# Nanobody mutations against a Roseateles lipase modulator

The target is the lipase modulator from Roseateles, possibly just one domain of it.

Target sequence: MDEATRLDVEKLFSLNEPAARVRKQRMLEASLPPDAAREFAALMSRYDHYQEAQFQQLPPGEAAHSRADAMAQFDRLRALRVQYFGALLAERLYGAEEAQQLKLLAQFPIDPRP

Starting nanobody, numbered sequentially along the chain: QVQLQESGGGLVQPGGSLRLSCAASGRTSGILAMSWFRQAPGKEREFVAVALVGINATFYADSVQGRFTVSRDDAKNTVYLQMNSLKPEDTAVYYCAIVQFRDRDSTFIYWGQGTQVTVSA

Predicted structure:
């Protein structure tokens, strides 16, 4: 399980219609060995609970305008991920992306060089 | 590969307003930031505004703070720059830039072709 797998899960939960999500989940599971398919299904269930918690605790709203507030929001999001996935799985699912987000927060304005 | 399409530039009088748009297409998963830069003739490209994705935060260069607003439409993978109270000093080519997380140790920066904004009487 890695960042690519997590992105696939996120795409599935962006579908508002439950039936469409179930169809896509079944297709992805069919492309996996049985053990991996079970692990993926368990991940989908944990992500569902995490997504609801994120919406309740970090609802969409007015953007942060300071680095300190953005960092606080980032830390709360990371803590929520550890709560719902555990530290090891959260690191595998989100760690590389979070490292890049931290770099962006530390390096404003964004360097325009390629 | 991500492709960016900018629009909304033009000629406007001082004090006027323009809204720039930048639509991202292609492989758009993993976008971490959507931003605006500008380059006036004879000057280096400079940061204008950024909207972070995932973390709901926006930041602005001091020269545009309070006059420009960056926003996103996630369903359309589009970032906007609302420019109010425009001044001749804002005349530049405006570029959209996107930072995308690809995997483990790599991120990519994609640039649009730019759209001209001219503020003159």
């Amino acid at each position: 399980m890695d960042e690519a797998t997590r992105l696939d899960v996120e795409k599935l939960f962006s579908l508002n219609e439950p039936a469409a999500r179930v169809r896509k989940q079944r297709m992805l599971e069919a492309s996996l060995p049985p053990d991996a398919a079970r692990e993926f299904a368990a991940l989908m269930s944990r992500y569902d609970h995490y997504q609801e918690a994120q919406f309740q605790q970090l609802p969409p709203g007015e953007a942060a305008h300071s680095r300190a507030d953005a960092m606080a929001q980032f830390d709360r999001l990371r803590a929520l991920r550890v709560q719902y996935f555990g530290a090891l799985l959260a690191e595998r699912l989100y760690g590389a992306e979070e490292a890049q987000q931290l770099k962006l927060l530390a390096q404003f304005p964004i360097d325009p060089r390629p | 590969q991500v492709q960016l399409q900018e629009s909304g530039g033009g000629l406007v009088q001082p004090g006027g307003s323009l809204r720039l748009s930048c639509a991202a297409s292609g492989r758009t998963s993993g976008i971490l930031a959507m931003s605006w830069f500008r380059q006036a003739p004879g000057k280096e490209r400079e940061f204008v505004a950024v909207a972070l994705v995932g973390i709901n935060a926006t930041f602005y260069a001091d020269s545009v703070q309070g006059r420009f607003t960056v926003s996103r439409d996630d369903a359309k993978n589009t970032v906007y720059l609302q420019m109010n109270s425009l001044k001749p000093e804002d005349t530049a080519v405006y570029y959209c830039a996107i930072v995308q997380f690809r995997d483990r140790d790599s991120t990519f920066i994609y640039w649009g072709q730019g759209t001209q904004v001219t503020v003159s009487a």

All structures here are computer models, and the binding outcomes are predictions drawn from them rather than measurements.

## CDR1 and neighbouring CDR2

The starting nanobody is the first reference. Its A33 only grazes target L104 and I110. Would you expect A33→Y to destabilise the complex?

Prediction: Yes, the complex is likely destabilised. Tyrosine packs against both residues, but contacts in CDR2 rearrange, suggesting that the bulky ring disturbs the neighbouring fit.

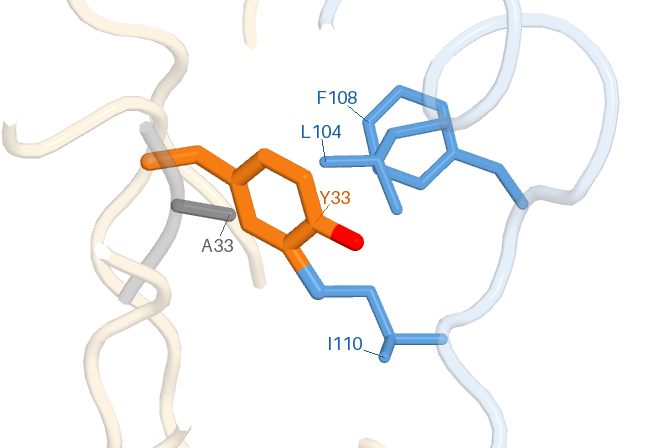
A33→Y near target L104, F108 and I110, with the old side chain gray, the new one orange and target residues blue. Dashes in these pictures mark polar contacts in a single prediction; a bond that most other predictions lack is treated as absent in the text.

Binder S35 has no steady target contact, while V50 rests against target F108 and I110. Is the S35→F + V50→F mutant a stronger binder?

Prediction: No, it is expected to be far weaker. The model finds no reliable binding arrangement. Two added rings may crowd this surface, though the pair cannot show how much each contributes.

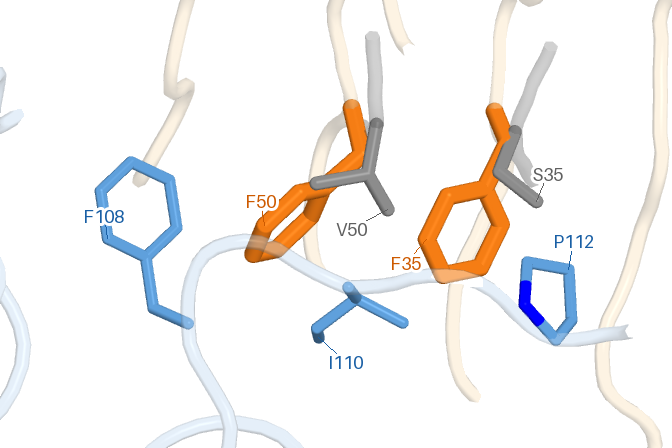
S35→F + V50→F near target F108, I110 and P112.

## The CDR3 and CDR2 loops

Binder D103, in CDR3, makes no lasting contact with the target. Does D103→N impair binding?

Prediction: No, modelled binding is left intact. Asparagine also stays clear of the target, so the lost charge probably matters little. The reference is unchanged.

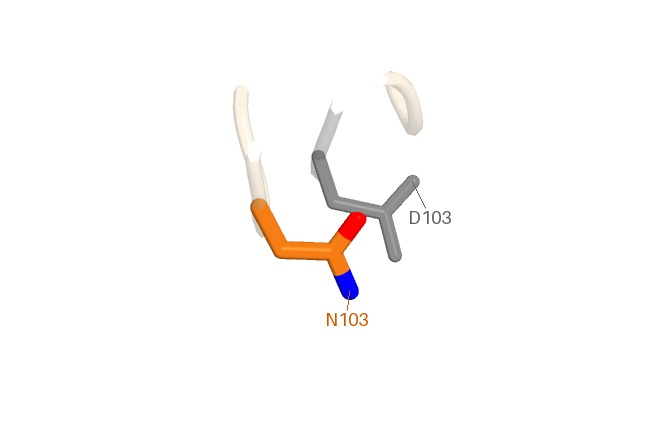
D103→N, with no target residue close enough to draw.

Binder F59, in CDR2, lies against target H65, S66, R67 and F108. Is the F59→T mutant worse at binding than the reference?

Prediction: Yes, it is computed to be worse. The binder shifts, and threonine instead touches target P109 and I110, hydrogen bonding to the I110 backbone. It is probably too small to span the original patch.

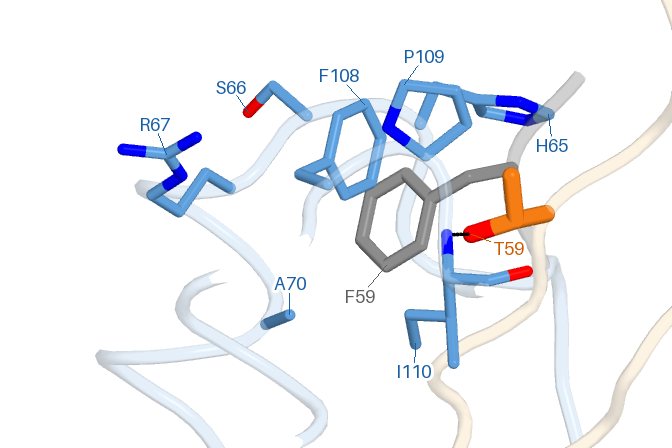
F59→T with target H65, S66, R67, F108, P109 and I110.

Binder I109, in CDR3, just brushes target R113. Would you expect I109→T to destabilise the complex?

Prediction: No, the complex is likely stabilised, and this mutant becomes the reference. Threonine has no steady target contact, but binder R104 gains a salt bridge with target E91 and a backbone hydrogen bond to Q100. The benefit may be indirect, through the way CDR3 settles.

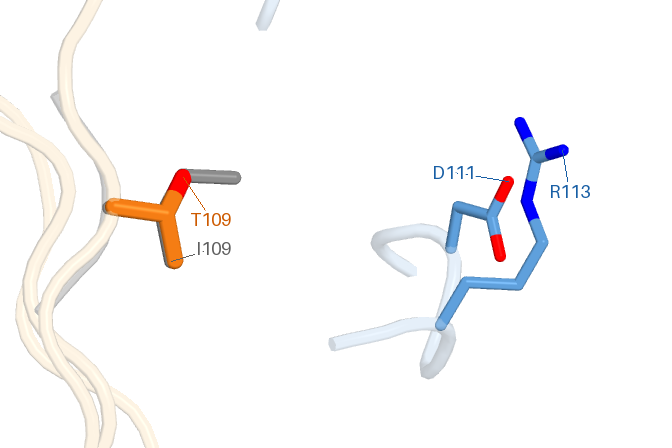
I109→T near target D111 and R113.

Binder I55 nestles among target A70, Q73, F74 and L105. Is the I55→Y mutant a stronger binder?

Prediction: No, it is expected to be much weaker. Tyrosine touches target F74, L77 and Q101, hydrogen bonding to the last, but leaves A70, Q73 and L105. Binder R104 also loses its salt bridge. This largely hydrophobic site seems to suit a compact aliphatic group better than a long, polar-tipped ring.

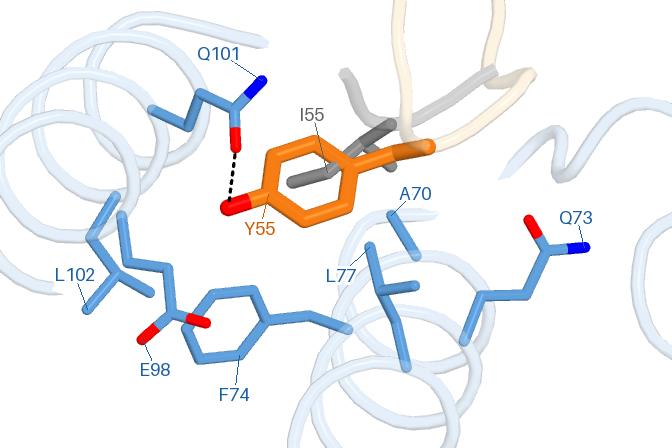
I55→Y among target A70, Q73, F74, L77 and Q101.

Binder T58 touches target A63, pairs backbones with A64 and hydrogen bonds to H65, while binder V99 contacts target L104. Does T58→V + V99→I impair binding?

Prediction: No, predicted binding is about the same, and neither mutation is kept. V58 retains the backbone pairing and trades the H65 bond for packing, while I99 also reaches target I110. Both replacements resemble the originals in shape, which may explain the tolerance.

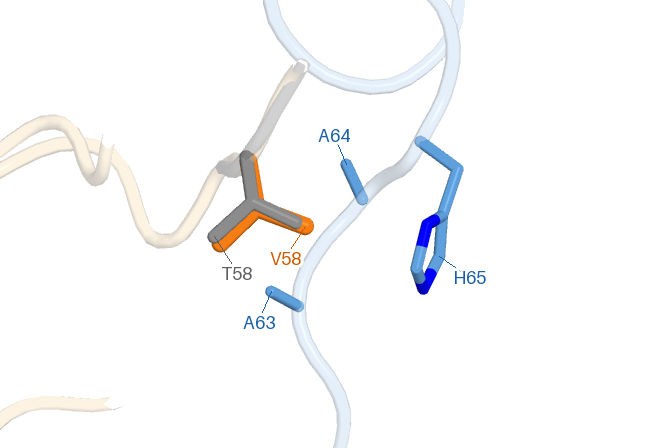
T58→V beside target A63, A64 and H65.

Binder F101 covers target E3, A96, E97 and Q100. Is the F101→N mutant worse at binding than the reference?

Prediction: No, the two are comparable in the model, so F101 stays. Asparagine hydrogen bonds to target E3, and the binder repositions. Polar contacts may offset the lost ring on this fairly polar patch.

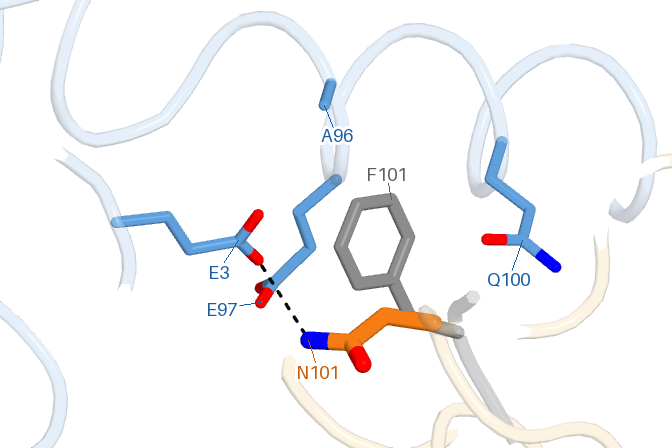
F101→N with target E3, A96, E97 and Q100.

## The target's helices and the F108 patch

Binder G54, in CDR2, makes only glancing contact with target L77 and Q101. Would you expect G54→R to destabilise the complex?

Prediction: No, the complex is likely stabilised, and R54 joins the reference. Arginine forms salt bridges with target E10 and E97 and packs against E97. Reaching two acidic groups apparently outweighs repulsion from nearby target R6.

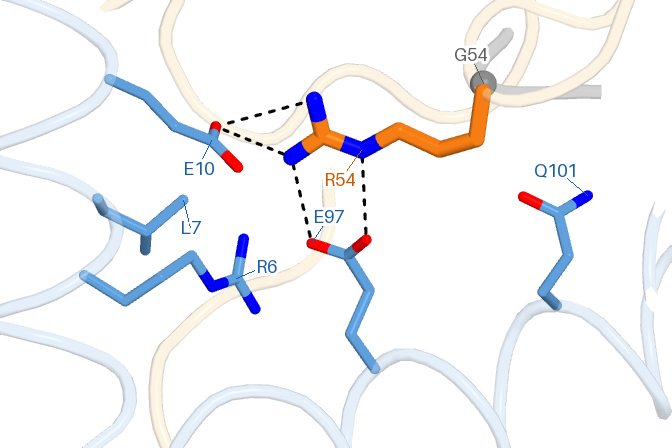
G54→R with target R6, E10, E97 and Q101.

Binder F59 still spans target H65, S66, R67 and F108. Is the F59→L mutant a stronger binder?

Prediction: No, it should bind about as well, and the reference stands. Leucine keeps only target S66 and F108, but perhaps supplies the hydrophobic reach that threonine lacked.

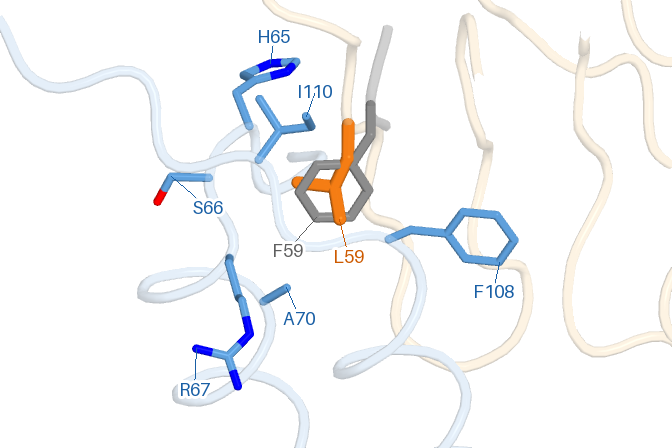
F59→L with target H65, S66, R67 and F108.

Binder L32, in CDR1, sits against target E97 and Q100. Does L32→F impair binding?

Prediction: Yes, modelled binding is severely impaired. Phenylalanine keeps both partners and adds target Q101 and L104, so the contacts do not explain the loss. The rigid ring may fit poorly against this helix.

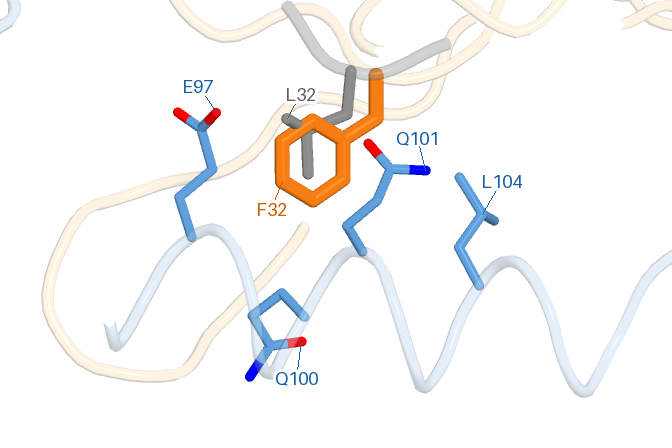
L32→F against target E97, Q100, Q101 and L104.

Binder V50 now touches only target F108. Is V50→F, made alone, worse at binding than the reference?

Prediction: Yes, it is expected to be worse. The ring contacts target F108 and I110, but binder R54 stops packing against target E97, and binder I55 loses target L105. Its bulk may nudge CDR2 into a poorer fit.

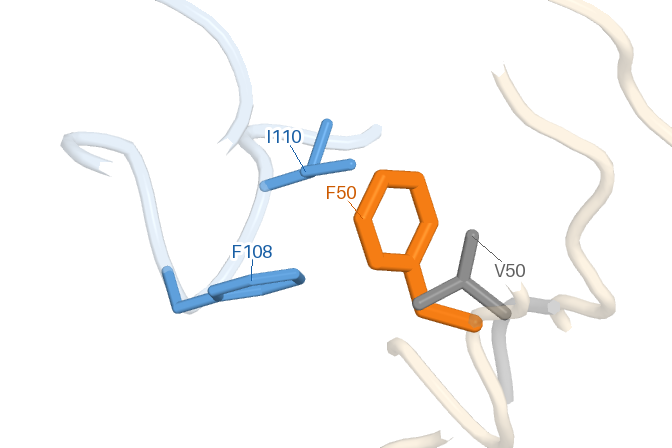
V50→F beside target F108 and I110.

## CDR2 and CDR1 along the target's loops and helices

Binder V50 and F59 share target F108, and F59 also covers target H65, S66 and R67. Would you expect V50→R + F59→H to destabilise the complex?

Prediction: No, the complex is likely stabilised, and both mutations enter the reference. R50 hydrogen bonds to target Q107, while H59 lies against target Q107, F108 and P109. Polar groups may suit the Q107 region, though neither mutation can be credited alone. Binder R54 and I55 lose the same packing as with V50→F, so those losses alone cannot explain that earlier result.

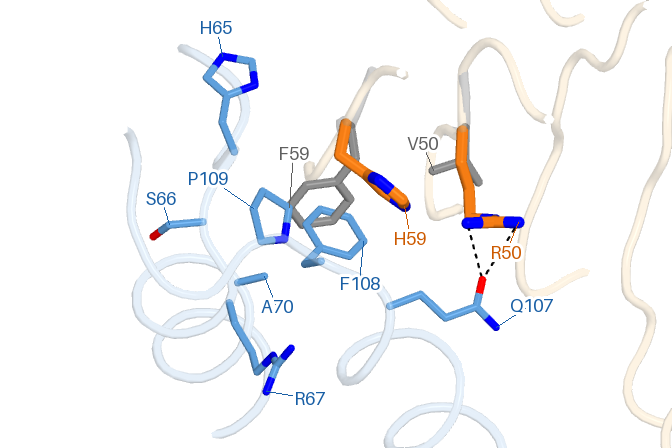
V50→R + F59→H with target H65, R67, Q107, F108 and P109.

Binder A57 touches target A64 and F108, and binder H59 meets target Q107, F108 and P109. Is the A57→Y + H59→L mutant a stronger binder?

Prediction: No, it is computed to be far weaker. Y57 spreads over target A64, S66, R67 and A70, hydrogen bonding to the R67 backbone, while L59 keeps only P109. Both positions lose target F108, a plausible cause. Leucine was tolerated at 59 earlier, but beside V50, so the tyrosine cannot be singled out.

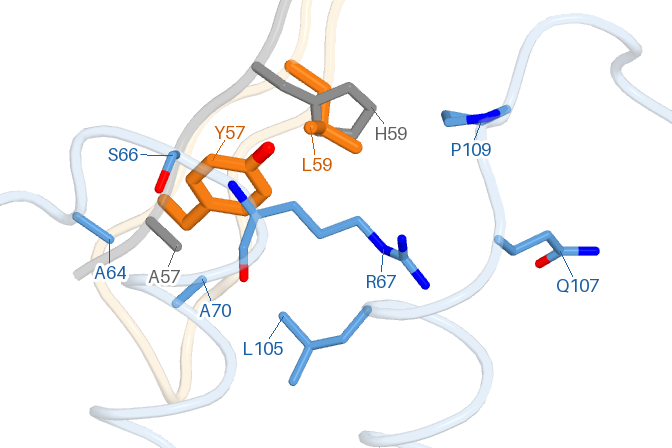
A57→Y + H59→L with target A64, S66, R67, A70, Q107 and P109.

Binder T58 touches target A63, pairs backbones with A64, and hydrogen bonds to H65 through both side chain and backbone. Does T58→Y impair binding?

Prediction: Yes, predicted binding is impaired. Tyrosine keeps the A63 and A64 contacts but merely packs on H65, and binder N56 changes partners along the target loop. Since valine was tolerated in an earlier pair, bulk is a likelier cause than the loss of threonine's hydroxyl.

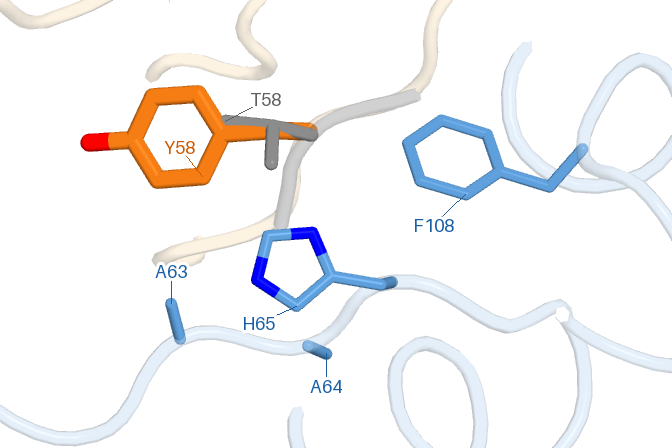
T58→Y beside target A63, A64 and H65.

In the present reference, binder L32 contacts target E97, Q100 and L104. Is L32→F worse at binding in this setting?

Prediction: Yes, it is modelled as worse. The ring adds target Q101, but binder F101 and D105 lose target Q100, and binder A33 loses target L104. Phenylalanine seems to displace its neighbours.

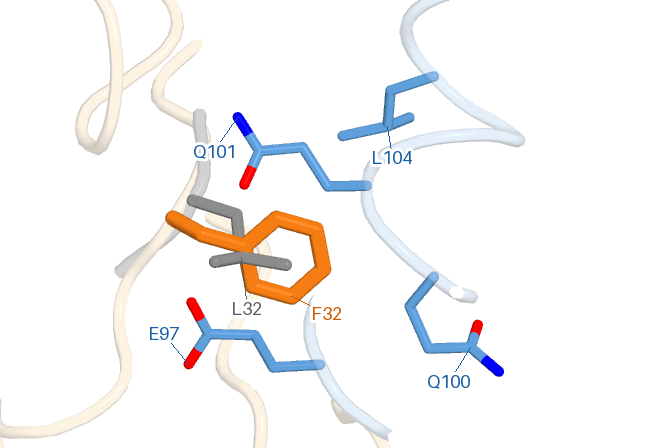
L32→F among target E97, Q100, Q101 and L104.

## What this target wants from a binder

The best design carries I109→T + G54→R + V50→R + F59→H. It is predicted to bind far better than the starting nanobody, with a confidently modelled interface.

Final sequence: QVQLQESGGGLVQPGGSLRLSCAASGRTSGILAMSWFRQAPGKEREFVARALVRINATHYADSVQGRFTVSRDDAKNTVYLQMNSLKPEDTAVYYCAIVQFRDRDSTFTYWGQGTQVTVSA

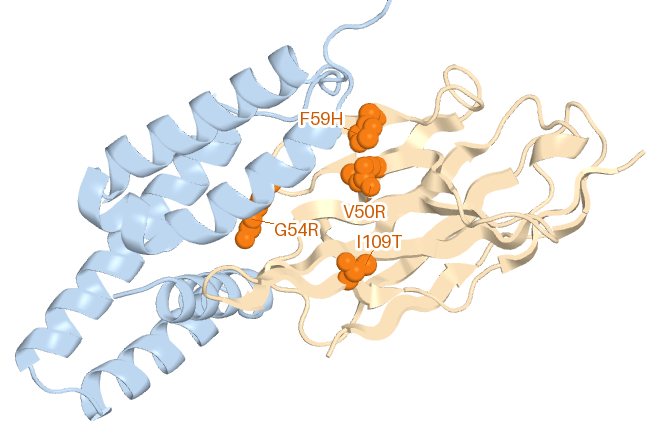
The final complex, with the target pale blue, the binder pale orange and side chains that differ from the start as orange spheres.

The predictions favor an interface carried mainly by CDR2. Binder position 54 benefits from a long, positive side chain reaching target E10 and E97. Position 55 suits a compact hydrophobe against target A70, Q73, F74 and L77. Binder N56, A57 and T58 follow the target loop from G61 to H65, where backbone hydrogen bonds and modest side chains appear to fit. Binder R50 and H59 are favored as a pair beside target Q107 to P109.

Outside CDR2, the models prefer leucine at binder 32 and alanine at 33, against the target helix bearing E97, Q100 and L104. CDR3 looks more forgiving: 101 and 103 each accept asparagine, and 109 favors threonine over isoleucine.

The main thing to avoid is added aromatic bulk. New rings at binder 32, 33, 50, 55 and 58 each lower predicted binding, as do the pairs placing rings at 35 and 57. Shrinking 59 to threonine is also disfavored. Extra contacts alone are a poor guide to which mutant the predictions prefer.